Interface swaps in an antibody Fv against a LytTR-type domain protein

The target was an HTH LytTR-type domain-containing protein from a Flavobacteriales bacterium, possibly just one domain of it. Its site combined largely hydrophobic strands, a helix bearing both charges, and nearby loops.

Target sequence: MMVLRAPLVLRTAHGPQLFDARTLLRFDAEDKYARATTTDGRRIVVLHPLSDLEERLCCGERIGDLLFARTHRSCIVALHHVSGMDKLRNLVFDEHPAAPLSKRAWQELADLLGSLRHRRP

Starting Fv: VH: EVQLEESGPELVRPGTSVKISCKASGYRFKFYWIGWVKQRPGHGFEWIGDIDPRNGKITNNEKFRGKAILTADTSSSTAYMQLSSLTSEDSAVYFCARKDEFLMKYDYWGQGTSVTVSS VL: DIVLTQAAFSNPVTLGASASISCRSSKSLLSNPGVNFLYWYLQKPGQSPQLLIYQVSFRSSGAPDRFSGSGSGTDFTLRISRVEAEDVGVYYCAQMAGFPATFGGGTKLEIK

A model of the two together, with the target as the first chain:
């Protein structure tokens, strides 16, 4: 009972689809919408701009202990999937391309990462 | 703190109209839909419809088409429901609720507006 | 319209005991993409409804962990593992799988 499914309904070109939010790695800007990347490498365009996703995933009610953050004007990242940071200050994942991190987000993210370390179970 | 504050009780005559307001605070209004629900004593709840305040898109229960007109004003963070051609069947408590379309749930509710239609 | 039927309790519930509330749907609520859009609300006396459970088994952020939901298709259950005095009220199931969304008739929980 350690892990509950975290259902999230997102609009796609094929209609509303159910995602497990725990498997969402990141969202990247794509034209007026966003592209979701899953932990298994699937890339799906969702019919939501990043600003909508940010408001609901980053600023809204948290989904369990999952933590999404707007790390760059072009990217939202699931922080619970981040394994580190590279020399260029990009967020590193296991087996996935790094995500961008703006200077402003770095300042806000550092506090949040410190908070997460201190709340380890 | 998310809050939905509805307008006060209404006592109205048959054949008239009433407009109920639902003022939202504690979140960015345009990013969530607002749903409306009717409750009569001993009758349970009936879903009326949802409105997307960003673009005014509405999903209505056909039972209430022509009865209830939903609008939203993003500048005042307020949703409205106008009930027309009132009859005794419209006497009820009306709730507004915030809809999270991502989680498909109504997570915050107003306190309810009592409407009494009497001749 | 999809009709949701809820049974009443035979007797008031004992404080601290477990309780189960059933909801039966006239049509399967299993939707594409395979999720049952079934919800549980509590309306305490004199209050607005509060969401306890969404999509059958997921607790809303304000719901105590003694509430759990289960079921699929047409038969659904809300379980309260240790009933407390604050649990008094009317429990409604609701669905958003079919159009229009509909609510059950409610199940009143009383404590003796």
């Amino acid at each position: 009972m350690m892990v509950l499914r975290a259902p999230l309904v997102l609009r796609t070109a094929h209609g509303p689809q159910l995602f497990d939010a725990r498997t969402l790695l990141r969202f990247d800007a794509e034209d007026k919408y966003a592209r979701a990347t899953t932990t298994d490498g699937r890339r799906i365009v969702v019919l939501h701009p990043l600003s909508d996703l940010e408001e609901r995933l980053c600023c809204g009610e948290r989904i369990g202990d999952l933590l999404f953050a707007r790390t760059h004007r072009s990217c939202i990242v699931a922080l619970h999937h981040v394994s580190g940071m590279d020399k260029l200050r990009n967020l590193v994942f296991d087996e996935h391309p790094a995500a961008p991190l703006s200077k402003r987000a770095w300042q806000e993210l550092a506090d949040l990462l410190g908070s997460l370390r201190h709340r380890r179970p | 703190e998310v809050q939905l504050e509805e307008s006060g009780p209404e006592l109205v005559r048959p054949g008239t109209s009433v407009k109920i307001s639902c003022k939202a605070s504690g979140y960015r209004f345009k990013f969530y839909w607002i749903g409306w629900v009717k409750q009569r004593p001993g009758h349970g709840f009936e879903w009326i419809g949802d409105i997307d305040p960003r673009n005014g898109k509405i999903t209505n229960n056909e039972k209430f088409r022509g009865k209830a007109i939903l609008t939203a004003d993003t500048s005042s963070s307020t949703a409205y429901m106008q009930l027309s051609s009132l009859t005794s069947e419209d006497s009820a408590v009306y709730f507004c609720a915030r809809k999270d379309e991502f989680l498909m749930k109504y997570d915050y509710w107003g306190q309810g507006t009592s409407v009494t239609v009497s001749s | 319209d999809i009709v949701l039927t809820q049974a009443a309790f035979s007797n008031p519930v004992t404080l601290g005991a477990s309780a189960s509330i059933s909801c039966r749907s006239s049509k399967s609520l299993l939707s594409n993409p395979g999720v049952n859009f079934l919800y549980w609300y509590l309306q305490k006396p004199g209050q607005s409804p509060q969401l306890l459970i969404y999509q059958v088994s997921f607790r809303s952020s304000g719901a105590p962990d003694r509430f759990s939901g289960s079921g699929s298709g047409t038969d659904f259950t809300l379980r309260i593992s240790r009933v407390e005095a604050e649990d008094v009220g009317v429990y409604y199931c609701a669905q958003m799988a079919g159009f229009p969304a509909t609510f059950g008739g409610g199940t009143k929980l009383e404590i003796k």

Structures and outcomes alike came from computation, and nothing was measured. Numbering runs sequentially along each chain, without an antibody scheme, and binder residues are marked VH or VL. Each step was compared with the parent sequence, meaning the best design up to that point.

1. VH Y32H was predicted to harm binding. The CDR-H1 tyrosine had rested against target R56, and with histidine the complex could not be modelled reliably. The larger, more electron-rich tyrosine ring was probably a better partner for arginine.

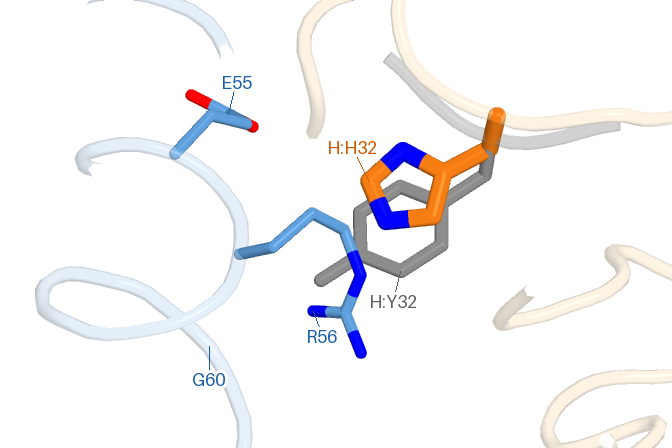
VH Y32H near target E55, R56 and G60, with the old side chain gray, the new one orange and target residues blue. Only one of the repeated predictions is pictured each time, with dashes for its possible hydrogen bonds; the text counts only contacts that most of the models share.

2. VH F102H/L103V with VL F58Y made the Fv bind far worse in the prediction. In CDR-H3, VH F102 had nestled among target L8, L10, H48, L53, R56 and L57. VH L103 had touched target L8 and I63, and VL F58 target R5 and P7. No dependable pose emerged. A polar ring among leucines was a plausible cause, though the swaps were not separated.

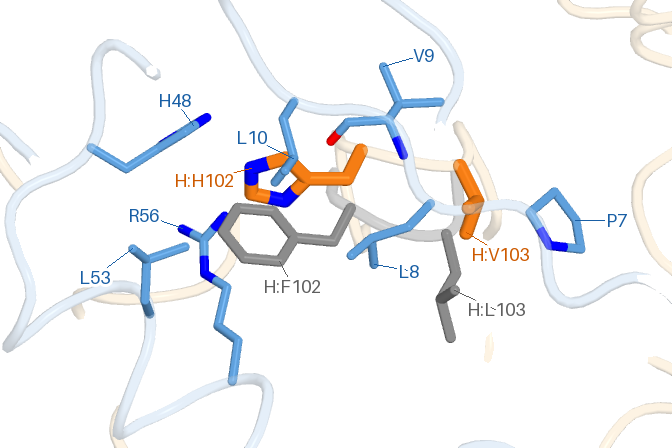
VH F102H/L103V laid onto the parent pose, near target L8, L10 and L53.

3. The computed outcome of VH Y32F/E101L with VL P33Y was a large loss of binding. VH Y32 had leaned on target R56, VH E101 had formed salt bridges with target R11 and R56, and VL P33 had met target L18. Leucine could not supply that charge pairing, but the variant's placement was too uncertain to assign blame.

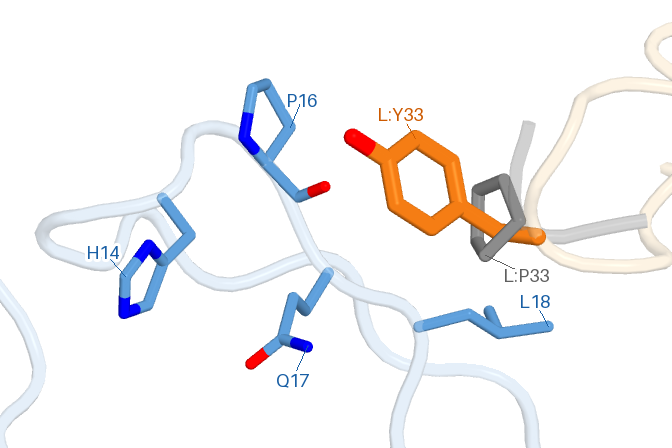
VL P33Y overlaid on the parent pose, beside target P16, Q17 and L18.

4. All told, the VL F58M variant was expected to bind about as well as the parent sequence, and it was not kept. This CDR-L2 position gave up target R5 and P7 and reached target I63 instead, apparently an even trade.

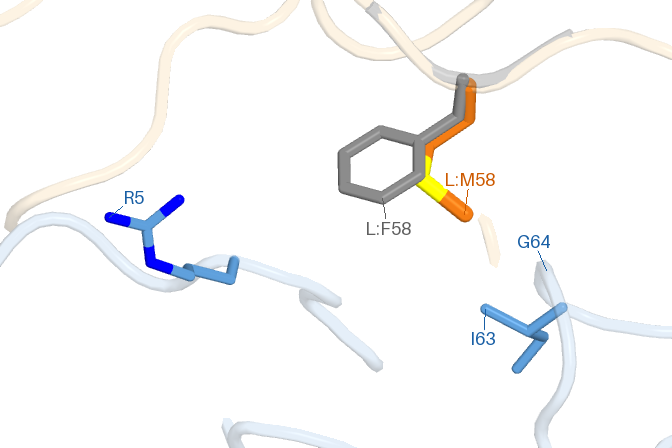
VL F58M near target R5, I63 and G64, with the old binder laid onto the new pose.

5. VL F58T was beneficial for predicted binding. Threonine lost the ring's contacts with target R5 and P7 and made no lasting ones itself. Elsewhere, VL G34 gained a backbone-to-backbone hydrogen bond with target L4, while VL S61 lost its packing and backbone hydrogen bond to target E61. A side chain shorter than phenylalanine or methionine may have let VL settle differently. This variant became the parent sequence.

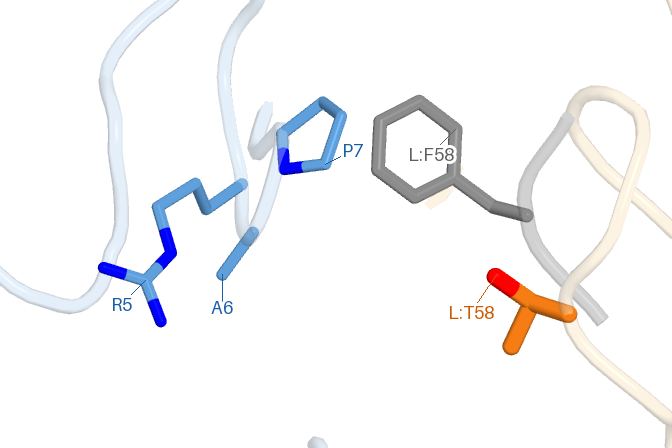
VL F58T beside target R5, A6 and P7.

6. VH R28K/E101A/F102L made modelled binding far worse. VH R28 had paired with target E55 and VH E101 with target R56, while VH F102 had filled the leucine-rich patch. The variant found no convincing orientation. Lysine preserved the charge, so the missing acid and ring were the likelier suspects.

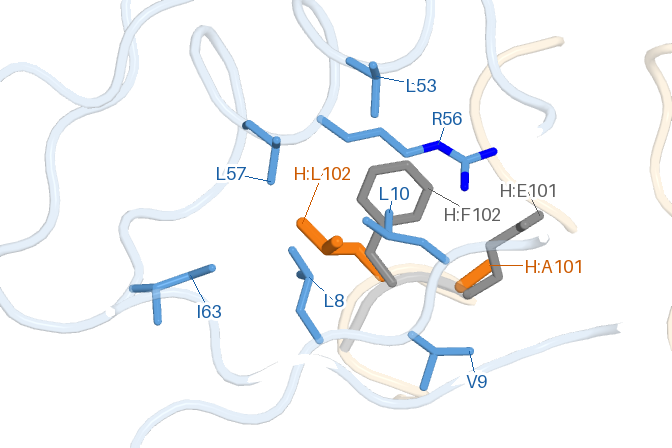
VH E101A/F102L superposed on the parent pose, near target L8, L53 and R56.

7. The predicted result of VL S31G/G34D/F37Y was a steep loss of binding. In CDR-L1, VL S31 had grazed target M1 and L18, VL G34 had bonded to the backbone of target L4, and VL F37 had lain against target L18. Moving a glycine and adding charge beside hydrophobic residues may have disturbed the loop, but there was no trustworthy structure to check.

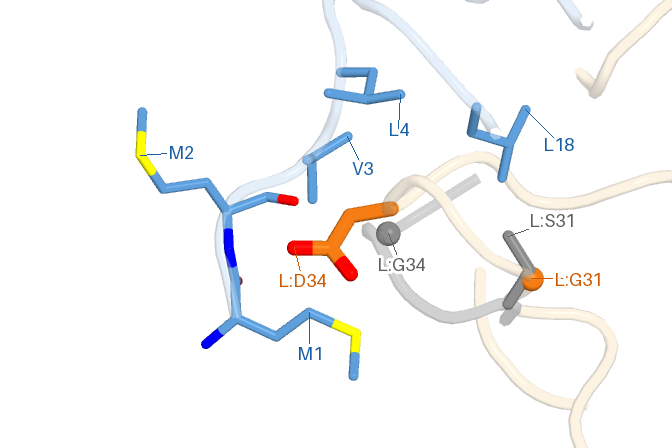
VL S31G/G34D placed on the parent pose, near target M1, L4 and L18.

8. Overall, the VL G34R/F37M/Y54H variant bound more weakly in the model. VL R34 only brushed target L18, without the glycine's bond to target L4. VL M37 lost hold of target L18, and framework residue VL H54 lost the tyrosine's faint contact with target E61. The thinner interface fitted the loss without singling out a swap.

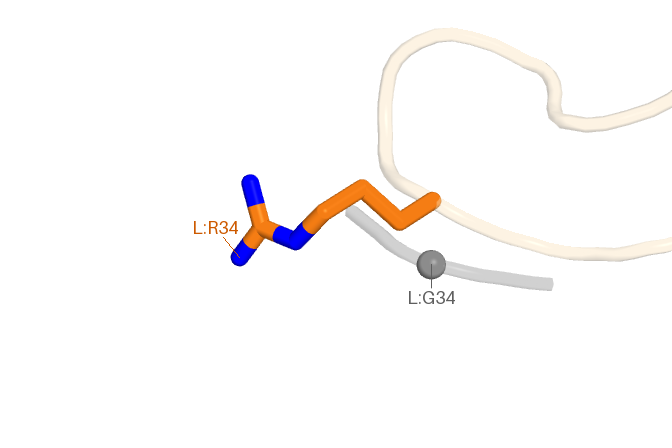
VL G34R with the old binder laid onto the new pose and no target residue near enough to draw.

9. VL V35W was inconsequential for predicted binding and was not carried forward. Valine had touched target L4, P7 and L18, whereas tryptophan covered target R5, A6, P7 and L18. The bond between VL G34 and target L4 disappeared, perhaps cancelling whatever the broad ring added.

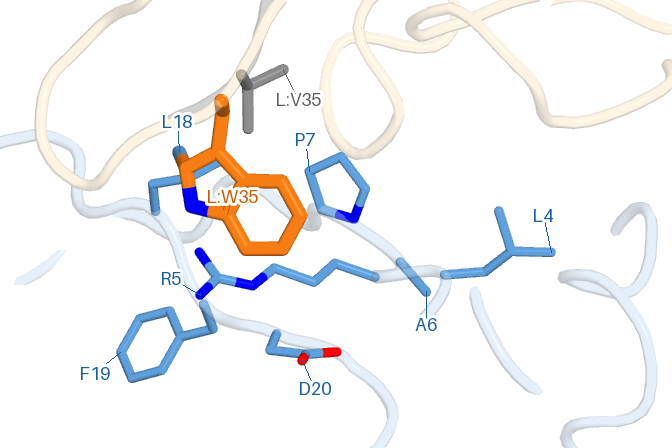
VL V35W among target L4, R5, A6, P7 and L18.

10. VH F31Y with VL Y54R/S61H made the Fv a better predicted binder and gave the new parent sequence. VH Y31 kept the phenylalanine's packing against target D52 and E55 and its backbone hydrogen bond to target R56. VL position 54 exchanged a glancing contact with target E61 for one with target P7. VL position 61 stopped brushing target E61, and VL Q55 came off target P7. These contacts did not explain the gain.

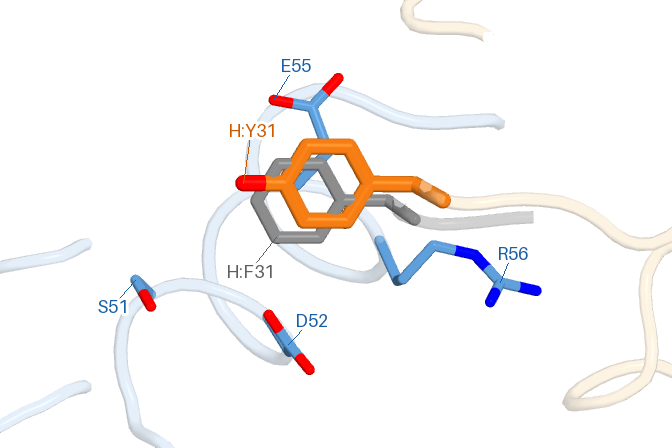
VH F31Y beside target D52, E55 and R56.

11. The modelled outcome of VH R28Y/E101N/F102M was a large drop in binding. The swaps removed the charges that had paired with target E55 and R56, along with the ring lodged among the target's leucines. No reliable complex was obtained, so flexible methionine and the neutral replacements together seemed poor substitutes.

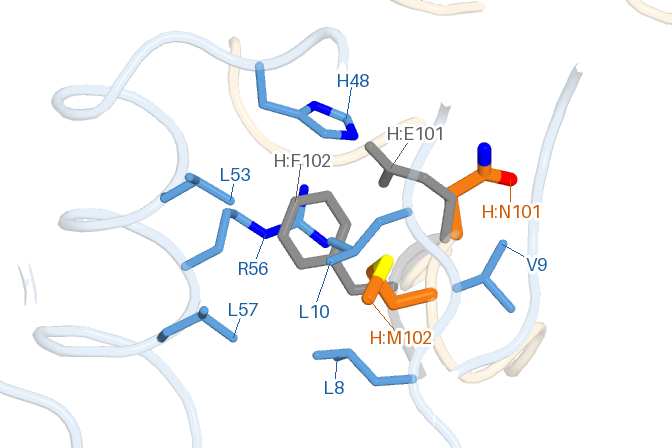
VH E101N/F102M laid onto the parent pose, near target L10, H48 and R56.

12. Taken together, VH Y31D/R54N with VL S31L was predicted to bind far more weakly. VH Y31 had lain against target D52 and E55, VH R54 had bridged to target D52, and VL S31 had skimmed target L18. The new pose was unresolved, but adding an acid and removing a base beside those acidic residues plausibly caused repulsion.

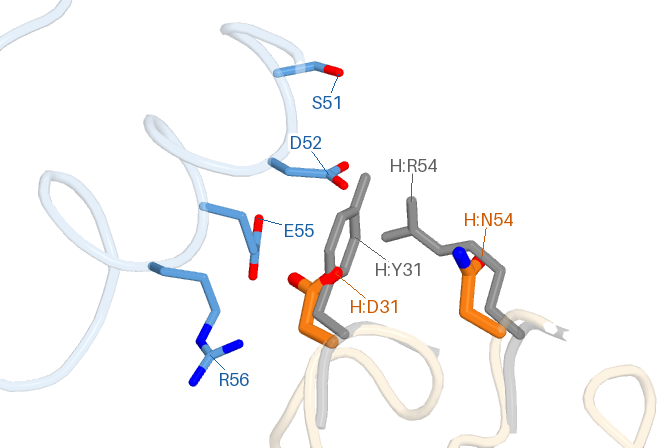
VH Y31D/R54N overlaid on the parent pose, by target D52, E55 and R56.

13. VL G34T was harmful to computed binding. The backbone bond to target L4 vanished, threonine found no stable partner, and VL P33 and VL F37 both lost their packing against target L18. Glycine probably allowed a loop shape that larger residues disfavored, which also fitted steps 7 and 8.

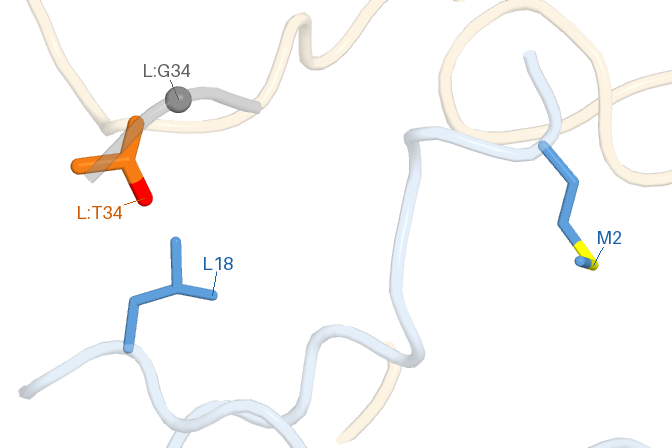
VL G34T near target M2 and L18.

14. VH Y31F left predicted binding about the same, so the parent sequence kept tyrosine. Either residue made the same contacts with target D52, E55 and R56. This reversal suggested that the hydroxyl was dispensable and that the gain in step 10 came mainly from one or both VL swaps.

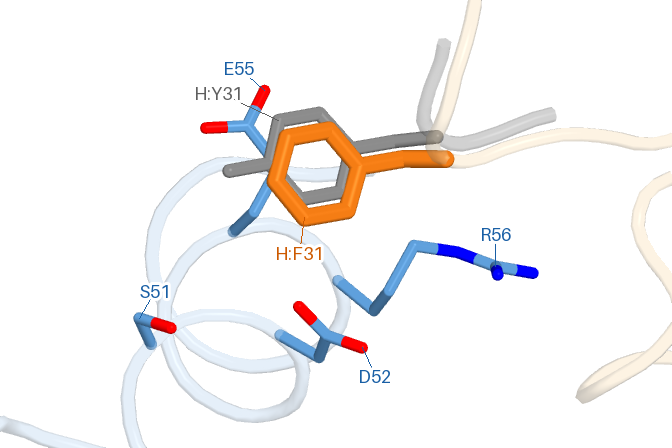
VH Y31F beside target D52, E55 and R56.

15. The expected result of VH E101R/F102L with VL G34N was a severe loss of binding. A positive residue replaced the acid that had paired with target R56, the hydrophobic patch lost its aromatic partner, and the glycine bonded to target L4 was gone. Any of these could have mattered, and the Fv could not be placed with confidence.

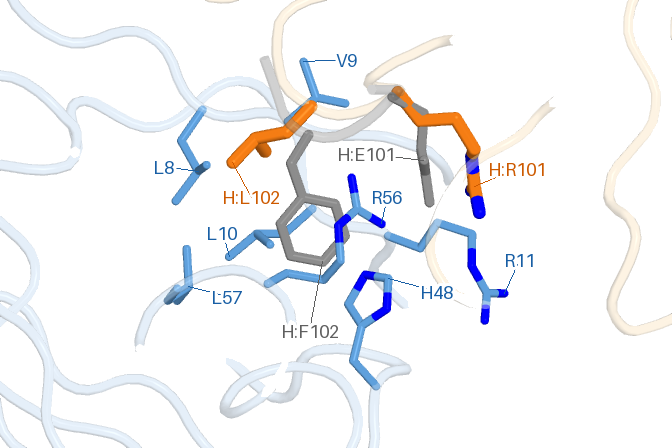
VH E101R/F102L superposed on the parent pose, near target L10, R11 and R56.

16. All told, the VH D100N variant bound far more weakly in the prediction. This CDR-H3 aspartate had formed a salt bridge with target R56 while lying near the like-charged target E61. Asparagine, similar in size but neutral, yielded no credible pose. The attraction to the arginine probably outweighed any repulsion from the glutamate.

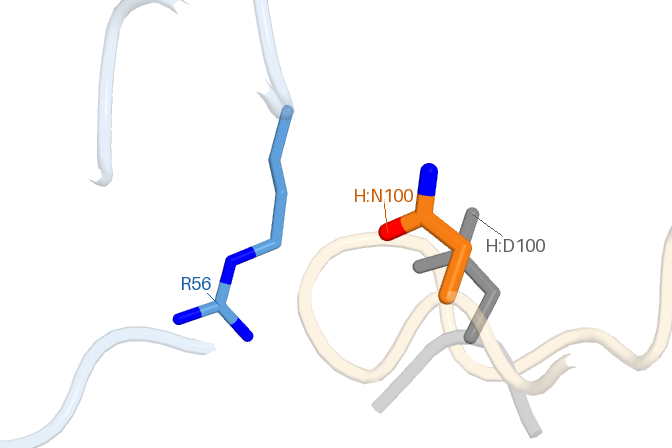
VH D100N next to target R56.

17. VH Y32E/F102G with VL P33K was very harmful to modelled binding. VH Y32 had lain against target R56, VH F102 in the hydrophobic patch, and VL P33 against target L4 and L18. The variant's position was indeterminate. Glycine presumably left the patch empty, though the new charges may also have contributed.

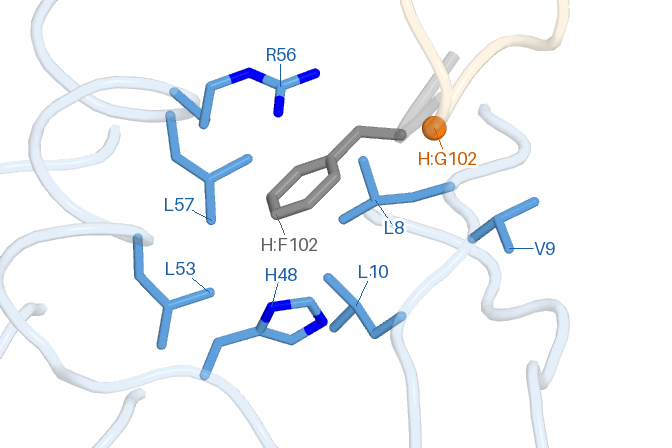
VH F102G placed on the parent pose, among target L8, L10, L53 and L57.

The best design was the one from step 10, carrying VH F31Y and VL Y54R/F58T/S61H. It was predicted to bind far better than the starting Fv, with moderate confidence in its modelled interface.

Final Fv: VH: EVQLEESGPELVRPGTSVKISCKASGYRFKYYWIGWVKQRPGHGFEWIGDIDPRNGKITNNEKFRGKAILTADTSSSTAYMQLSSLTSEDSAVYFCARKDEFLMKYDYWGQGTSVTVSS VL: DIVLTQAAFSNPVTLGASASISCRSSKSLLSNPGVNFLYWYLQKPGQSPQLLIRQVSTRSHGAPDRFSGSGSGTDFTLRISRVEAEDVGVYYCAQMAGFPATFGGGTKLEIK

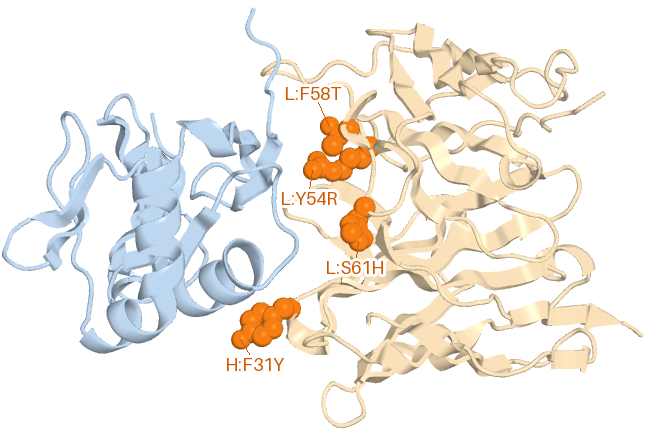
The whole final complex, with the target pale blue, the binder pale orange and side chains changed from the start as orange spheres.

Against this target, the predictions favored phenylalanine at VH 102, seated among the leucines with its backbone bonded to target V9 and followed by hydrophobic VH L103 and VH M104. Every variant replacing it fared far worse, although each carried other swaps too.

Along the helix they favored complementary charges: VH D100 and VH E101 for target R56, VH R28 for target E55, and VH R54 for target D52. Of these, only VH D100 was tested alone. Either phenylalanine or tyrosine served at VH 31, while VH 32 preferred tyrosine to histidine.

In VL they favored glycine at 34, with hydrophobic VL P33, VL V35 and VL F37 around target L18. The gains came with swaps at the rim, namely threonine at VL 58 and probably VL Y54R/S61H. The changes to avoid, by these predictions, were neutralizing VH D100, giving VL 34 a larger residue, and stripping rings or paired charges from the VH core.